# Side-chain swaps in a nanobody against a Planococcaceae DUF4279 protein

The surface covered by this nanobody combines β-strands, their neighbouring loops and part of a helix on a DUF4279 domain-containing protein from Planococcaceae. It presents two adjacent aromatic residues, an arginine on a strand, and several polar and acidic loop residues. All structures and outcomes described here are computed, and none comes from an assay.

Target sequence: MEQTSFYTYIKLAGNDDFPLNEVTARLQIEPTEAWRVGDKVRPNSPLERFYTCWLYKIGPVKSLDVDDVLVPLYERFHSKVDSINALKEQYDLSVRIVVVIEIENGEKPALTIAPTFSQFASSMGAEIDIDLYAYAYSEVSHD

Starting nanobody (VHH) sequence: EVQLVESGGGVVQPGGSLRLSCVASRIIVGNSLMAWYRQTPGNQRDWLATIGPQGSTRYADSVKGRFTVSRDNAKNTVYLQMNSLRPEDTALYYCRDLASDYWGQGTLVTVSS

A model of the two together, with the target as the first chain:
């Protein structure tokens, strides 16, 4: 049976040529995904990336509690806010936090953004973008 | 929902100029990596220009020197100034928030004699 799940990521995106290795070094965090302008979107794809991105993802986690991904993200990055803001200023970066919610079988999670998380996002000028998918109820599969 | 609303398209003669506008809601243009694209029927969207949160800009070779991207943070609006327009600039023009992949509905520019 499919279960409701979450994942979240923080994305640092720049127009061109910012040094991904410097971001990693200054944050002391390896990205889970990174690309540069001109990289192929997938192996063998004709599509190329139009911006440079450093991204750190938590999850997916099967859960009804959004804090199972938000708390780990906060714990990883809350001490890095000044470094992130310095990188934003130096390289003209956009910072965004995305929360993806995949609801299964009507199992609706509680979605609470704690004040500490709100302040953390706001301190970086980071919008919290919630991408919610609600799937239809599934029946027992017969295979 | 993020909404990006393009306007300012129209019919113009070759050599003419137009200024396109993209008004955003539910995102802050001044915190975002914003871009312009165009599309002709049956083709993929072509990237034209990008402006970063602090105003750095980058342009496709096909439009360098003719197009200028800018913004007005107080109006939450991104602009594309298009000069020296050519018939091959005829297209549907889109605004996009690159970091979250939101697109506008587009505004039509027709360059014809």
């Amino acid at each position: 049976m499919e279960q409701t799940s979450f994942y979240t990521y923080i994305k640092l995106a720049g127009n061109d040529d910012f040094p991904l290795n410097e971001v990693t070094a200054r944050l002391q965090i390896e990205p889970t995904e990174a690309w540069r302008v001109g990289d192929k979107v997938r192996p063998n794809s004709p599509l190329e990336r139009f911006y440079t991105c450093w991204l750190y993802k938590i999850g997916p986690v099967k859960s009804l509690d959004v804090d199972d991904v938000l708390v780990p993200l906060y714990e990883r990055f809350h001490s890095k806010v000044d470094s992130i803001n310095a990188l934003k200023e130096q390289y003209d970066l956009s910072v965004r936090i995305v929360v993806v919610i995949e609801i299964e079988n009507g199992e609706k999670p509680a979605l609470t953004i704690a004040p500490t998380f709100s302040q953390f996002a706001s301190s970086m000028g980071a919008e919290i973008d919630i991408d919610l998918y609600a799937y239809a109820y599934s029946e027992v599969s017969h295979d | 929902e993020v909404q990006l609303v393009e306007s300012g398209g129209g019919v113009v003669q070759p050599g003419g100029s137009l200024r396109l506008s993209c008004v955003a809601s539910r995102i802050i243009v001044g915190n975002s990596l914003m871009a312009w694209y165009r599309q002709t029927p049956g083709n993929q969207r072509d990237w034209l220009a990008t402006i970063g949160p602090q105003g750095s800009t980058r342009y496709a070779d096909s439009v360098k020197g003719r197009f200028t991207v800018s913004r007005d943070n107080a109006k939450n609006t991104v602009y594309l100034q298009m000069n020296s327009l050519r018939p091959e600039d005829t297209a549907l023009y889109y605004c996009r928030d690159l970091a979250s992949d939101y697109w506008g509905q587009g505004t039509l520019v027709t360059v014809s004699s």

Residues are numbered sequentially along each chain, without an antibody numbering scheme. In the starting model, CDR1 of the binder touches target residues A13 to N15, Y51, S94, R96 and E127. CDR2 lies mainly against target N15, D92 and the helix at K88 and E89, while CDR3 reaches target K11, Y51, R96 and D129. The binder's framework residues Y37 and W47 rest on target F50.

Each variant is made from, and compared with, the parent sequence, meaning the best design up to that point. All swaps are in the binder.

## 1. T50L

T50, a CDR2 residue resting against target N15, becomes leucine. The variant comes out far behind the parent sequence in the prediction. No reliable binding pose emerges, so its contacts cannot be read. A plausible inference is that a larger, wholly nonpolar side chain fits poorly beside the polar amide of N15.

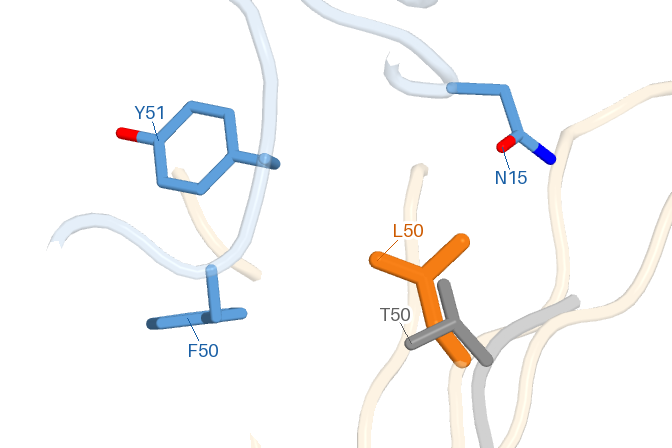
T50L beside target N15, F50 and Y51, with the old side chain in gray, the new one in orange and target residues in blue. Only one of the repeated predictions is pictured each time, with dashes for its possible hydrogen bonds; only those that persist from model to model count as bonds in the text.

## 2. I27N and N31S

In CDR1, I27 only grazes target E127, and N31 hydrogen-bonds through its backbone to target S94. Swapping both leaves the prediction essentially unchanged, and the parent sequence stays. S31 keeps the backbone bond, which needs no particular side chain, while N27 makes no stable contact. Binder R26 gains a salt bridge to E127, perhaps offsetting lost hydrogen bonds from binder I28, R58 and A99 to target E127, N15 and K11, respectively.

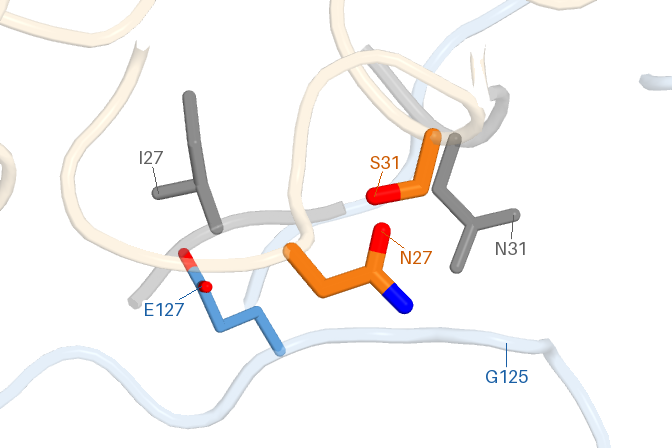
N31S and I27N, with target G125 and E127.

## 3. S56A

Alanine replaces S56 of CDR2, which lies against target D92 and hydrogen-bonds to it through both backbone and side chain. The variant is predicted to bind far more weakly, and the model cannot place it on the target with confidence. The likely cost is that alanine removes a polar side-chain interaction and supplies nothing in its place.

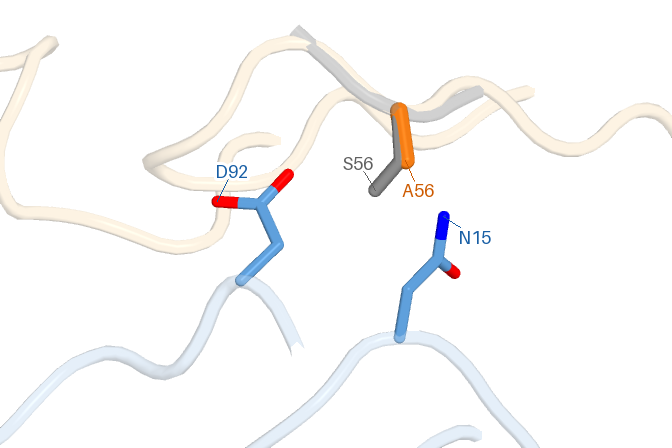
S56A overlaid on the parent's pose, with target N15 and D92.

## 4. A99L

A99 in CDR3, whose backbone hydrogen-bonds to target K11, becomes leucine. This variant scores above the parent sequence and takes its place. L99 gives up the bond to K11 and settles against target Y51 and R96. The longer side chain probably helps by covering nonpolar surface on the tyrosine ring and the arginine's aliphatic stem.

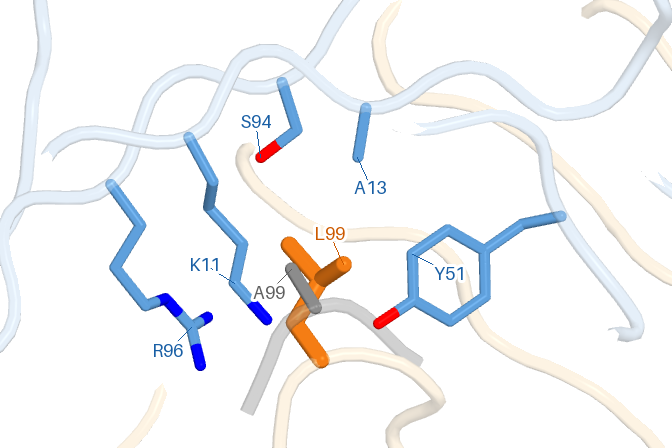
A99L among target K11, A13, Y51, S94 and R96.

## 5. N31Y and T50L

Binder N31 has its backbone bond to target S94, and T50 now both touches target N15 and bonds to it through the backbone. With tyrosine and leucine at these positions, the variant falls behind in the prediction. Y31 preserves the S94 bond, but L50 only touches N15. Binder L33, S56 and R58 also lose contacts with N15. This pattern points to the leucine, which was unfavorable alone, although the tyrosine may contribute.

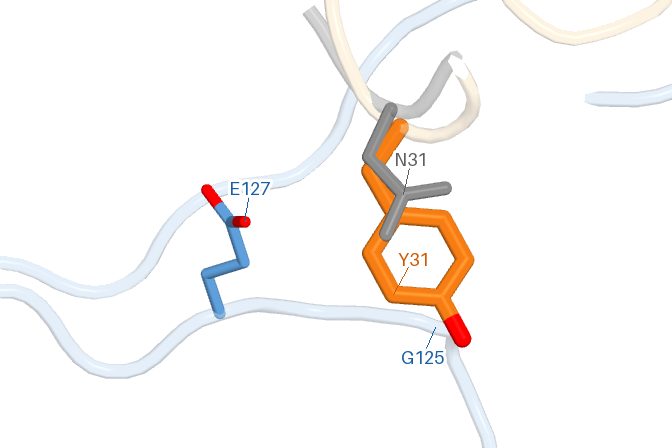
N31Y near target G125 and E127.

## 6. L33E and S100I

These swaps replace L33 of CDR1, nestled among target A13, G14, N15 and Y51, and S100 of CDR3, now in only marginal contact with target R96. The variant scores far below the parent sequence and has no dependable pose. Placing a carboxylate in the leucine's close-packed site would probably carry a large desolvation cost, but its effect cannot be separated from that of S100I.

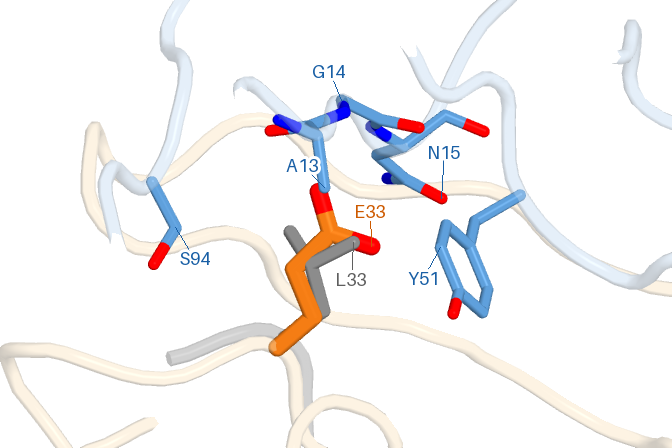
L33E overlaid on the parent's pose, with target A13, G14, N15, Y51 and S94.

## 7. Q54H and T57S

In CDR2, Q54 hydrogen-bonds to the backbone of target K88 and E89, lies against E89 and D92, and bonds to D92 through its own backbone. Binder T57 just brushes target N15. The double swap is predicted to bind more weakly. H54 still engages K88 and D92, even adding a side-chain bond to D92, but loses E89 altogether. S57 remains peripheral, so the loss of E89 is the more visible candidate for the cause.

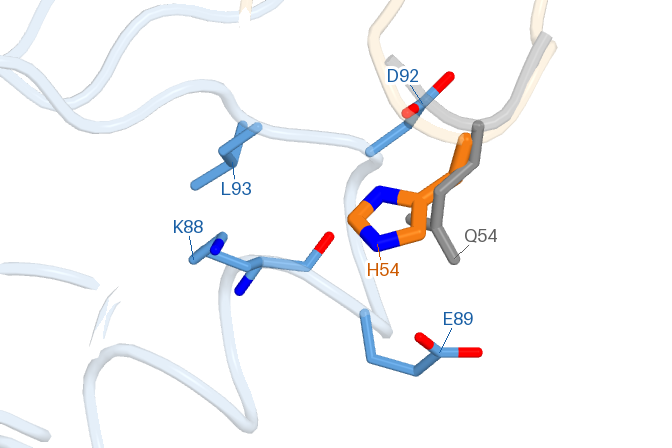
Q54H with target K88, E89, D92 and L93.

## 8. I28V

Valine shortens I28, a CDR1 residue that scarcely reaches target E127 in the current model. The prediction is about level with that for the parent sequence, which is retained. V28 makes a backbone hydrogen bond to E127, and the missing methyl group appears to matter little.

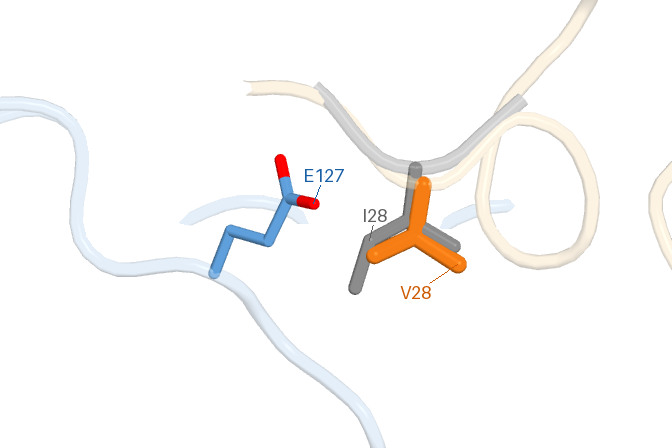
I28V beside target E127.

## 9. T50V

T50, with its close contact and backbone bond to target N15, becomes valine, which has a methyl in place of the hydroxyl. The variant scores below the parent sequence. V50 still touches N15 but loses the bond, and binder L99 shifts from target Y51 toward A13 and S94. Because valine and threonine are nearly the same size, the result suggests that polarity matters here.

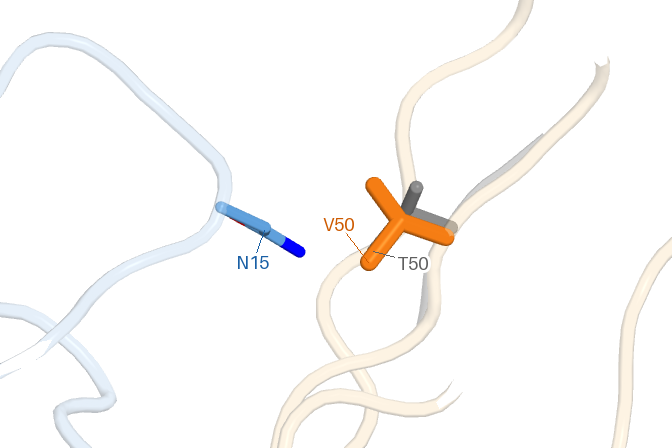
T50V beside target N15.

## 10. G52A and Q54L

Both swaps fall in CDR2, where G52 lies at the edge of contact with target N15 and D92, and Q54 engages target K88, E89 and D92. The variant comes out ahead in the prediction, and both swaps join A99L in the parent sequence.

A52 now presses against D92, while binder P53 and S56 cease to pack there. L54 cannot make the glutamine's bonds to the helix backbone, yet it stays against E89 and D92 and keeps its backbone bond to D92. Added nonpolar contact or a stiffer loop without the glycine could explain the gain, but neither swap is tested alone.

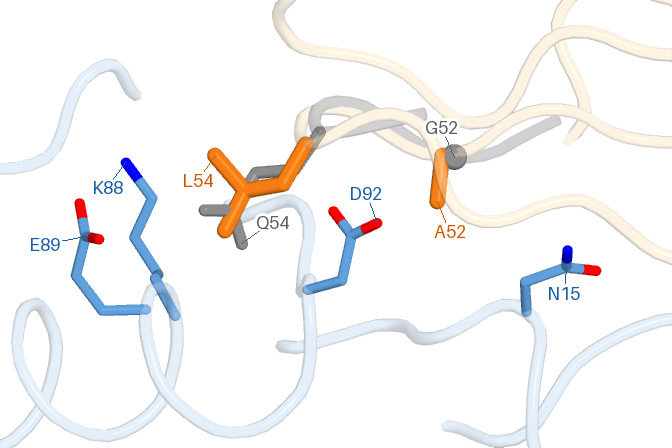
Q54L and G52A, with target N15, K88, E89 and D92.

## 11. I28F

Phenylalanine replaces I28, which in this parent leans on target E127 and hydrogen-bonds to it through the backbone. Predicted binding is about the same, and the swap is not carried forward. F28 retains only the backbone bond, and binder N31 gains a hydrogen bond to the backbone of target G125. The side chain at position 28 again seems to contribute little.

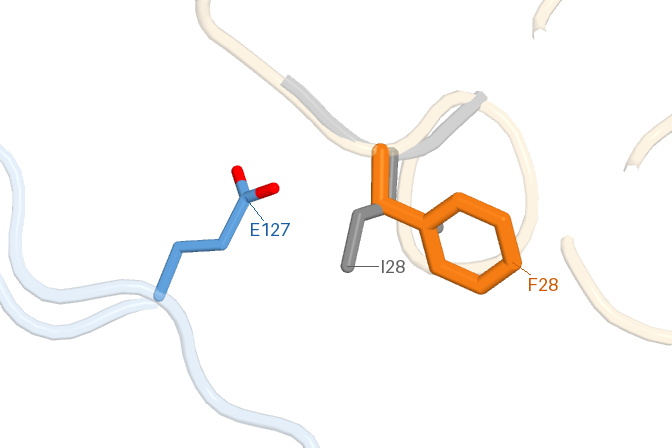
I28F beside target E127.

## 12. L33N and L54V

Two binder leucines change: L33, seated against target A13, G14, N15 and Y51, and L54, which covers target E89 and D92 and makes a backbone bond to the latter. The prediction puts this variant far behind, with no well-defined complex. Both swaps reduce nonpolar surface at the interface, a likely reason for the decline, though the share of each is unknown.

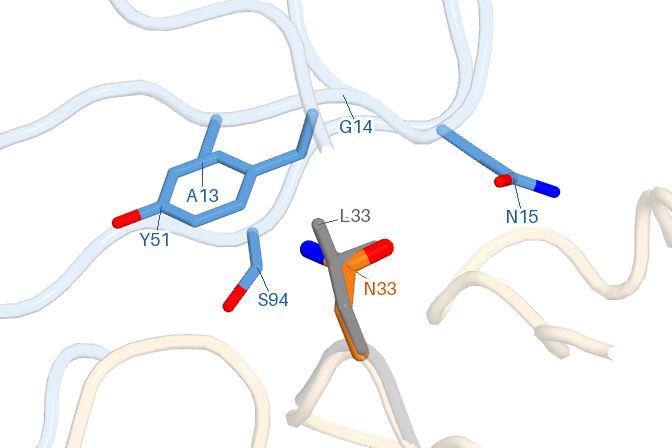
L33N overlaid on the parent's pose, with target A13, G14, N15, Y51 and S94.

## 13. I28K and L54H

Lysine replaces I28 next to target E127, and histidine replaces L54 against target E89 and D92. Binding is predicted to be far weaker than for the parent sequence. K28 keeps the backbone bond but forms no salt bridge with E127, and binder R58 gains contact with target N15. H54 adds a side-chain bond to D92 and, as in variant 7, loses E89. That recurrence suggests contact with the helix is valuable, although the lysine may also be costly.

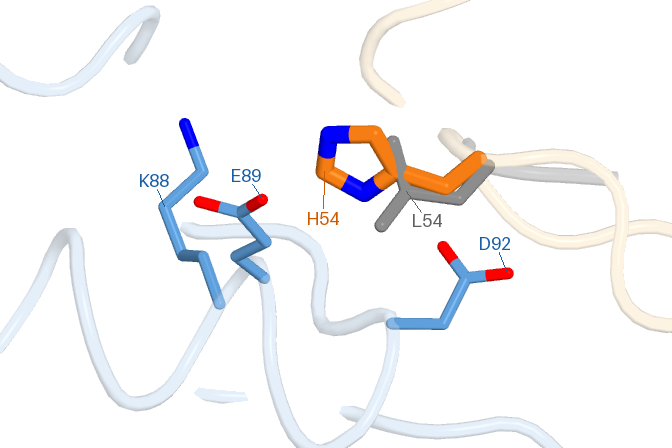
L54H with target K88, E89 and D92.

## 14. N31L and T50H

This variant alters N31, backbone-bonded to target S94, and T50, which rests on target N15. It scores below the parent sequence. L31 keeps its bond and also touches target G125, while H50 stays against N15. Binder S56 and R58 gain contacts with N15, but R58 loses its hydrogen bonds to the backbone of target N15 and F50. The bulky histidine may displace R58, though the paired swaps leave this uncertain.

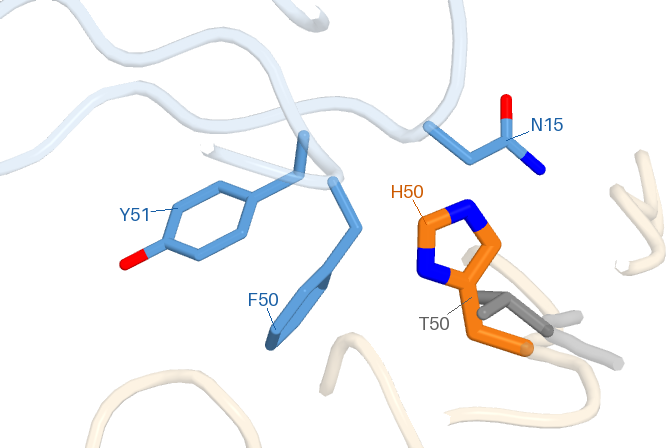
T50H with target N15, F50 and Y51.

## 15. D97H

D97 of CDR3, the salt-bridge partner of target R96, becomes histidine. The variant is predicted to bind more weakly. H97 merely lies against R96, and binder S32 also loses its hydrogen bond to that arginine. A new contact between binder L99 and target A13 does not compensate. The carboxylate probably both balances the arginine's charge and holds it in position for S32.

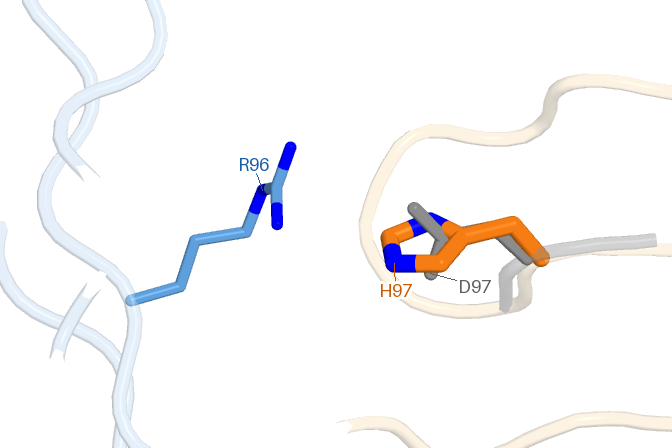
D97H beside target R96.

## 16. T50S and S56K

In CDR2, serine replaces T50 against target N15, and lysine replaces S56, which bonds to target D92 through backbone and side chain. The variant is predicted to bind more tightly and becomes the parent sequence.

S50 hydrogen-bonds to N15 through both its backbone and its hydroxyl. K56 makes backbone bonds to N15 and D92, lies along target D16 and D92, and forms a salt bridge with D16. Binder L33 additionally reaches target S94. Unlike alanine in variant 3, lysine supplies new interactions in exchange for the lost hydroxyl. Either these or the serine's bonds to N15, or both, may account for the gain.

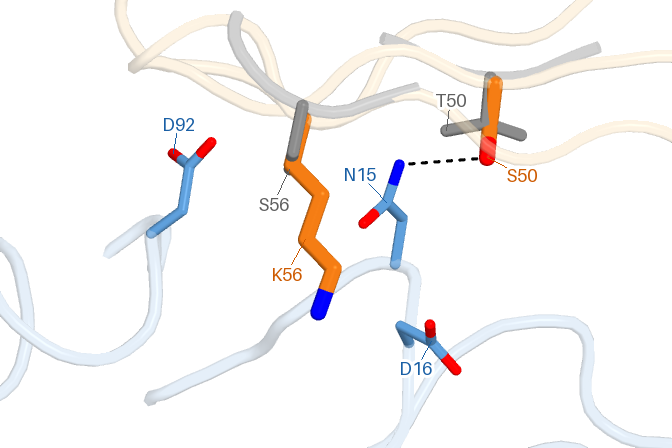
S56K and T50S, with target N15, D16 and D92.

## 17. S50I and L99W

S50, hydrogen-bonded to target N15, becomes isoleucine, and L99, resting on target Y51 and R96, becomes tryptophan. The pair scores far below the parent sequence. I50 touches target N15 and F50 without the hydrogen bonds, W99 trades Y51 for target K11, and binder L33 loses target S94. The result fits the earlier nonpolar swaps at position 50, but tryptophan may also be too large for its site.

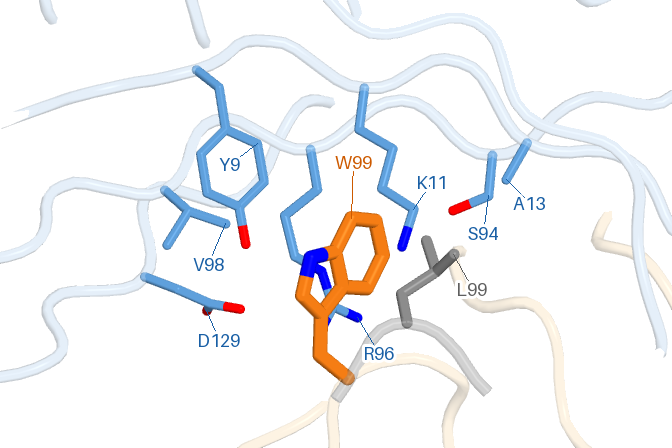
L99W among target Y9, K11, A13, S94, R96, V98 and D129.

## 18. P53K

Lysine replaces P53, a CDR2 residue that sits against target L93 and S94. The variant comes out far behind in the prediction. K53 makes a backbone bond to target D92 but loses the proline's contacts, and binder L33 separates from target A13 and S94. The proline ring likely provides both a close fit and a loop shape that supports neighbouring contacts.

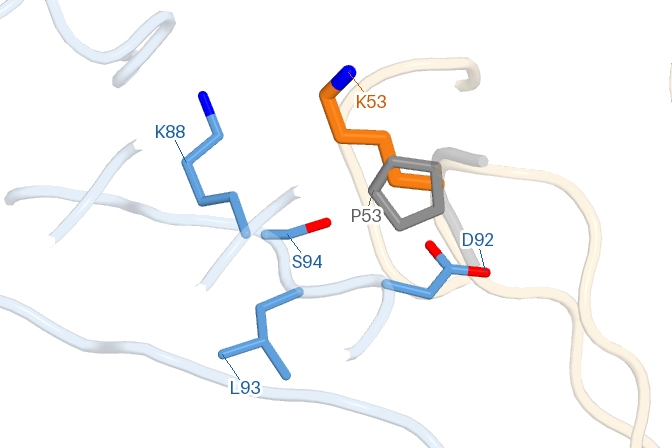
P53K with target K88, D92, L93 and S94.

## The final design and what the target favors

The best design overall is variant 16, which carries T50S, G52A, Q54L, S56K and A99L. It scores far above the starting nanobody, and its interface is modelled with confidence.

Final sequence: EVQLVESGGGVVQPGGSLRLSCVASRIIVGNSLMAWYRQTPGNQRDWLASIAPLGKTRYADSVKGRFTVSRDNAKNTVYLQMNSLRPEDTALYYCRDLLSDYWGQGTLVTVSS

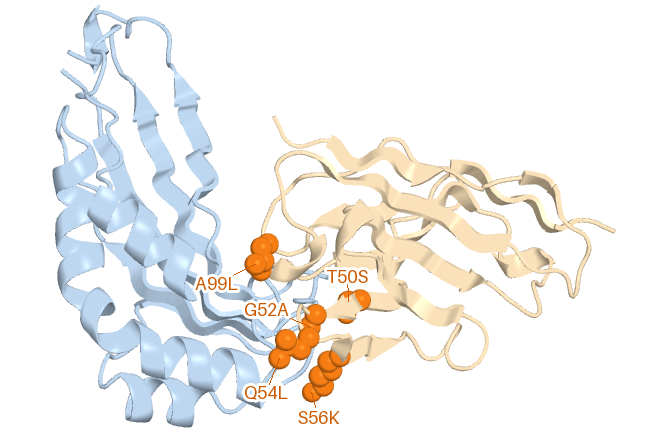
The whole final complex, with the target in pale blue, the binder in pale orange and side chains that differ from the start as orange spheres.

The predictions favor a CDR2 fitted closely around target N15 and D92. Binder position 50 does best with a small hydroxyl-bearing side chain, serine or threonine. Proline is favored at 53, and alanine at 52 together with leucine at 54 covers target D92 and E89. Position 56 appears to need a side chain that engages a nearby acid, as serine does with target D92 or lysine, tested only alongside S50, does with target D16.

Elsewhere, the best-scoring arrangement has leucines at binder positions 33 and 99 beside target Y51, and aspartate at 97 paired with target R96. Binder S32, Y37, W47, G55, R58 and L98 also support the modelled interface, but are never varied. Position 27 is peripheral, while 28 and 31 interact mainly through the backbone, and no variant altering them comes out ahead.

The predictions disfavor bulky or nonpolar residues at binder position 50, lysine at 53, alanine at 56 and loss of the charge at 97. On the less direct evidence of paired swaps, they also argue against polar or charged residues at 33, histidine or valine at 54 and tryptophan at 99.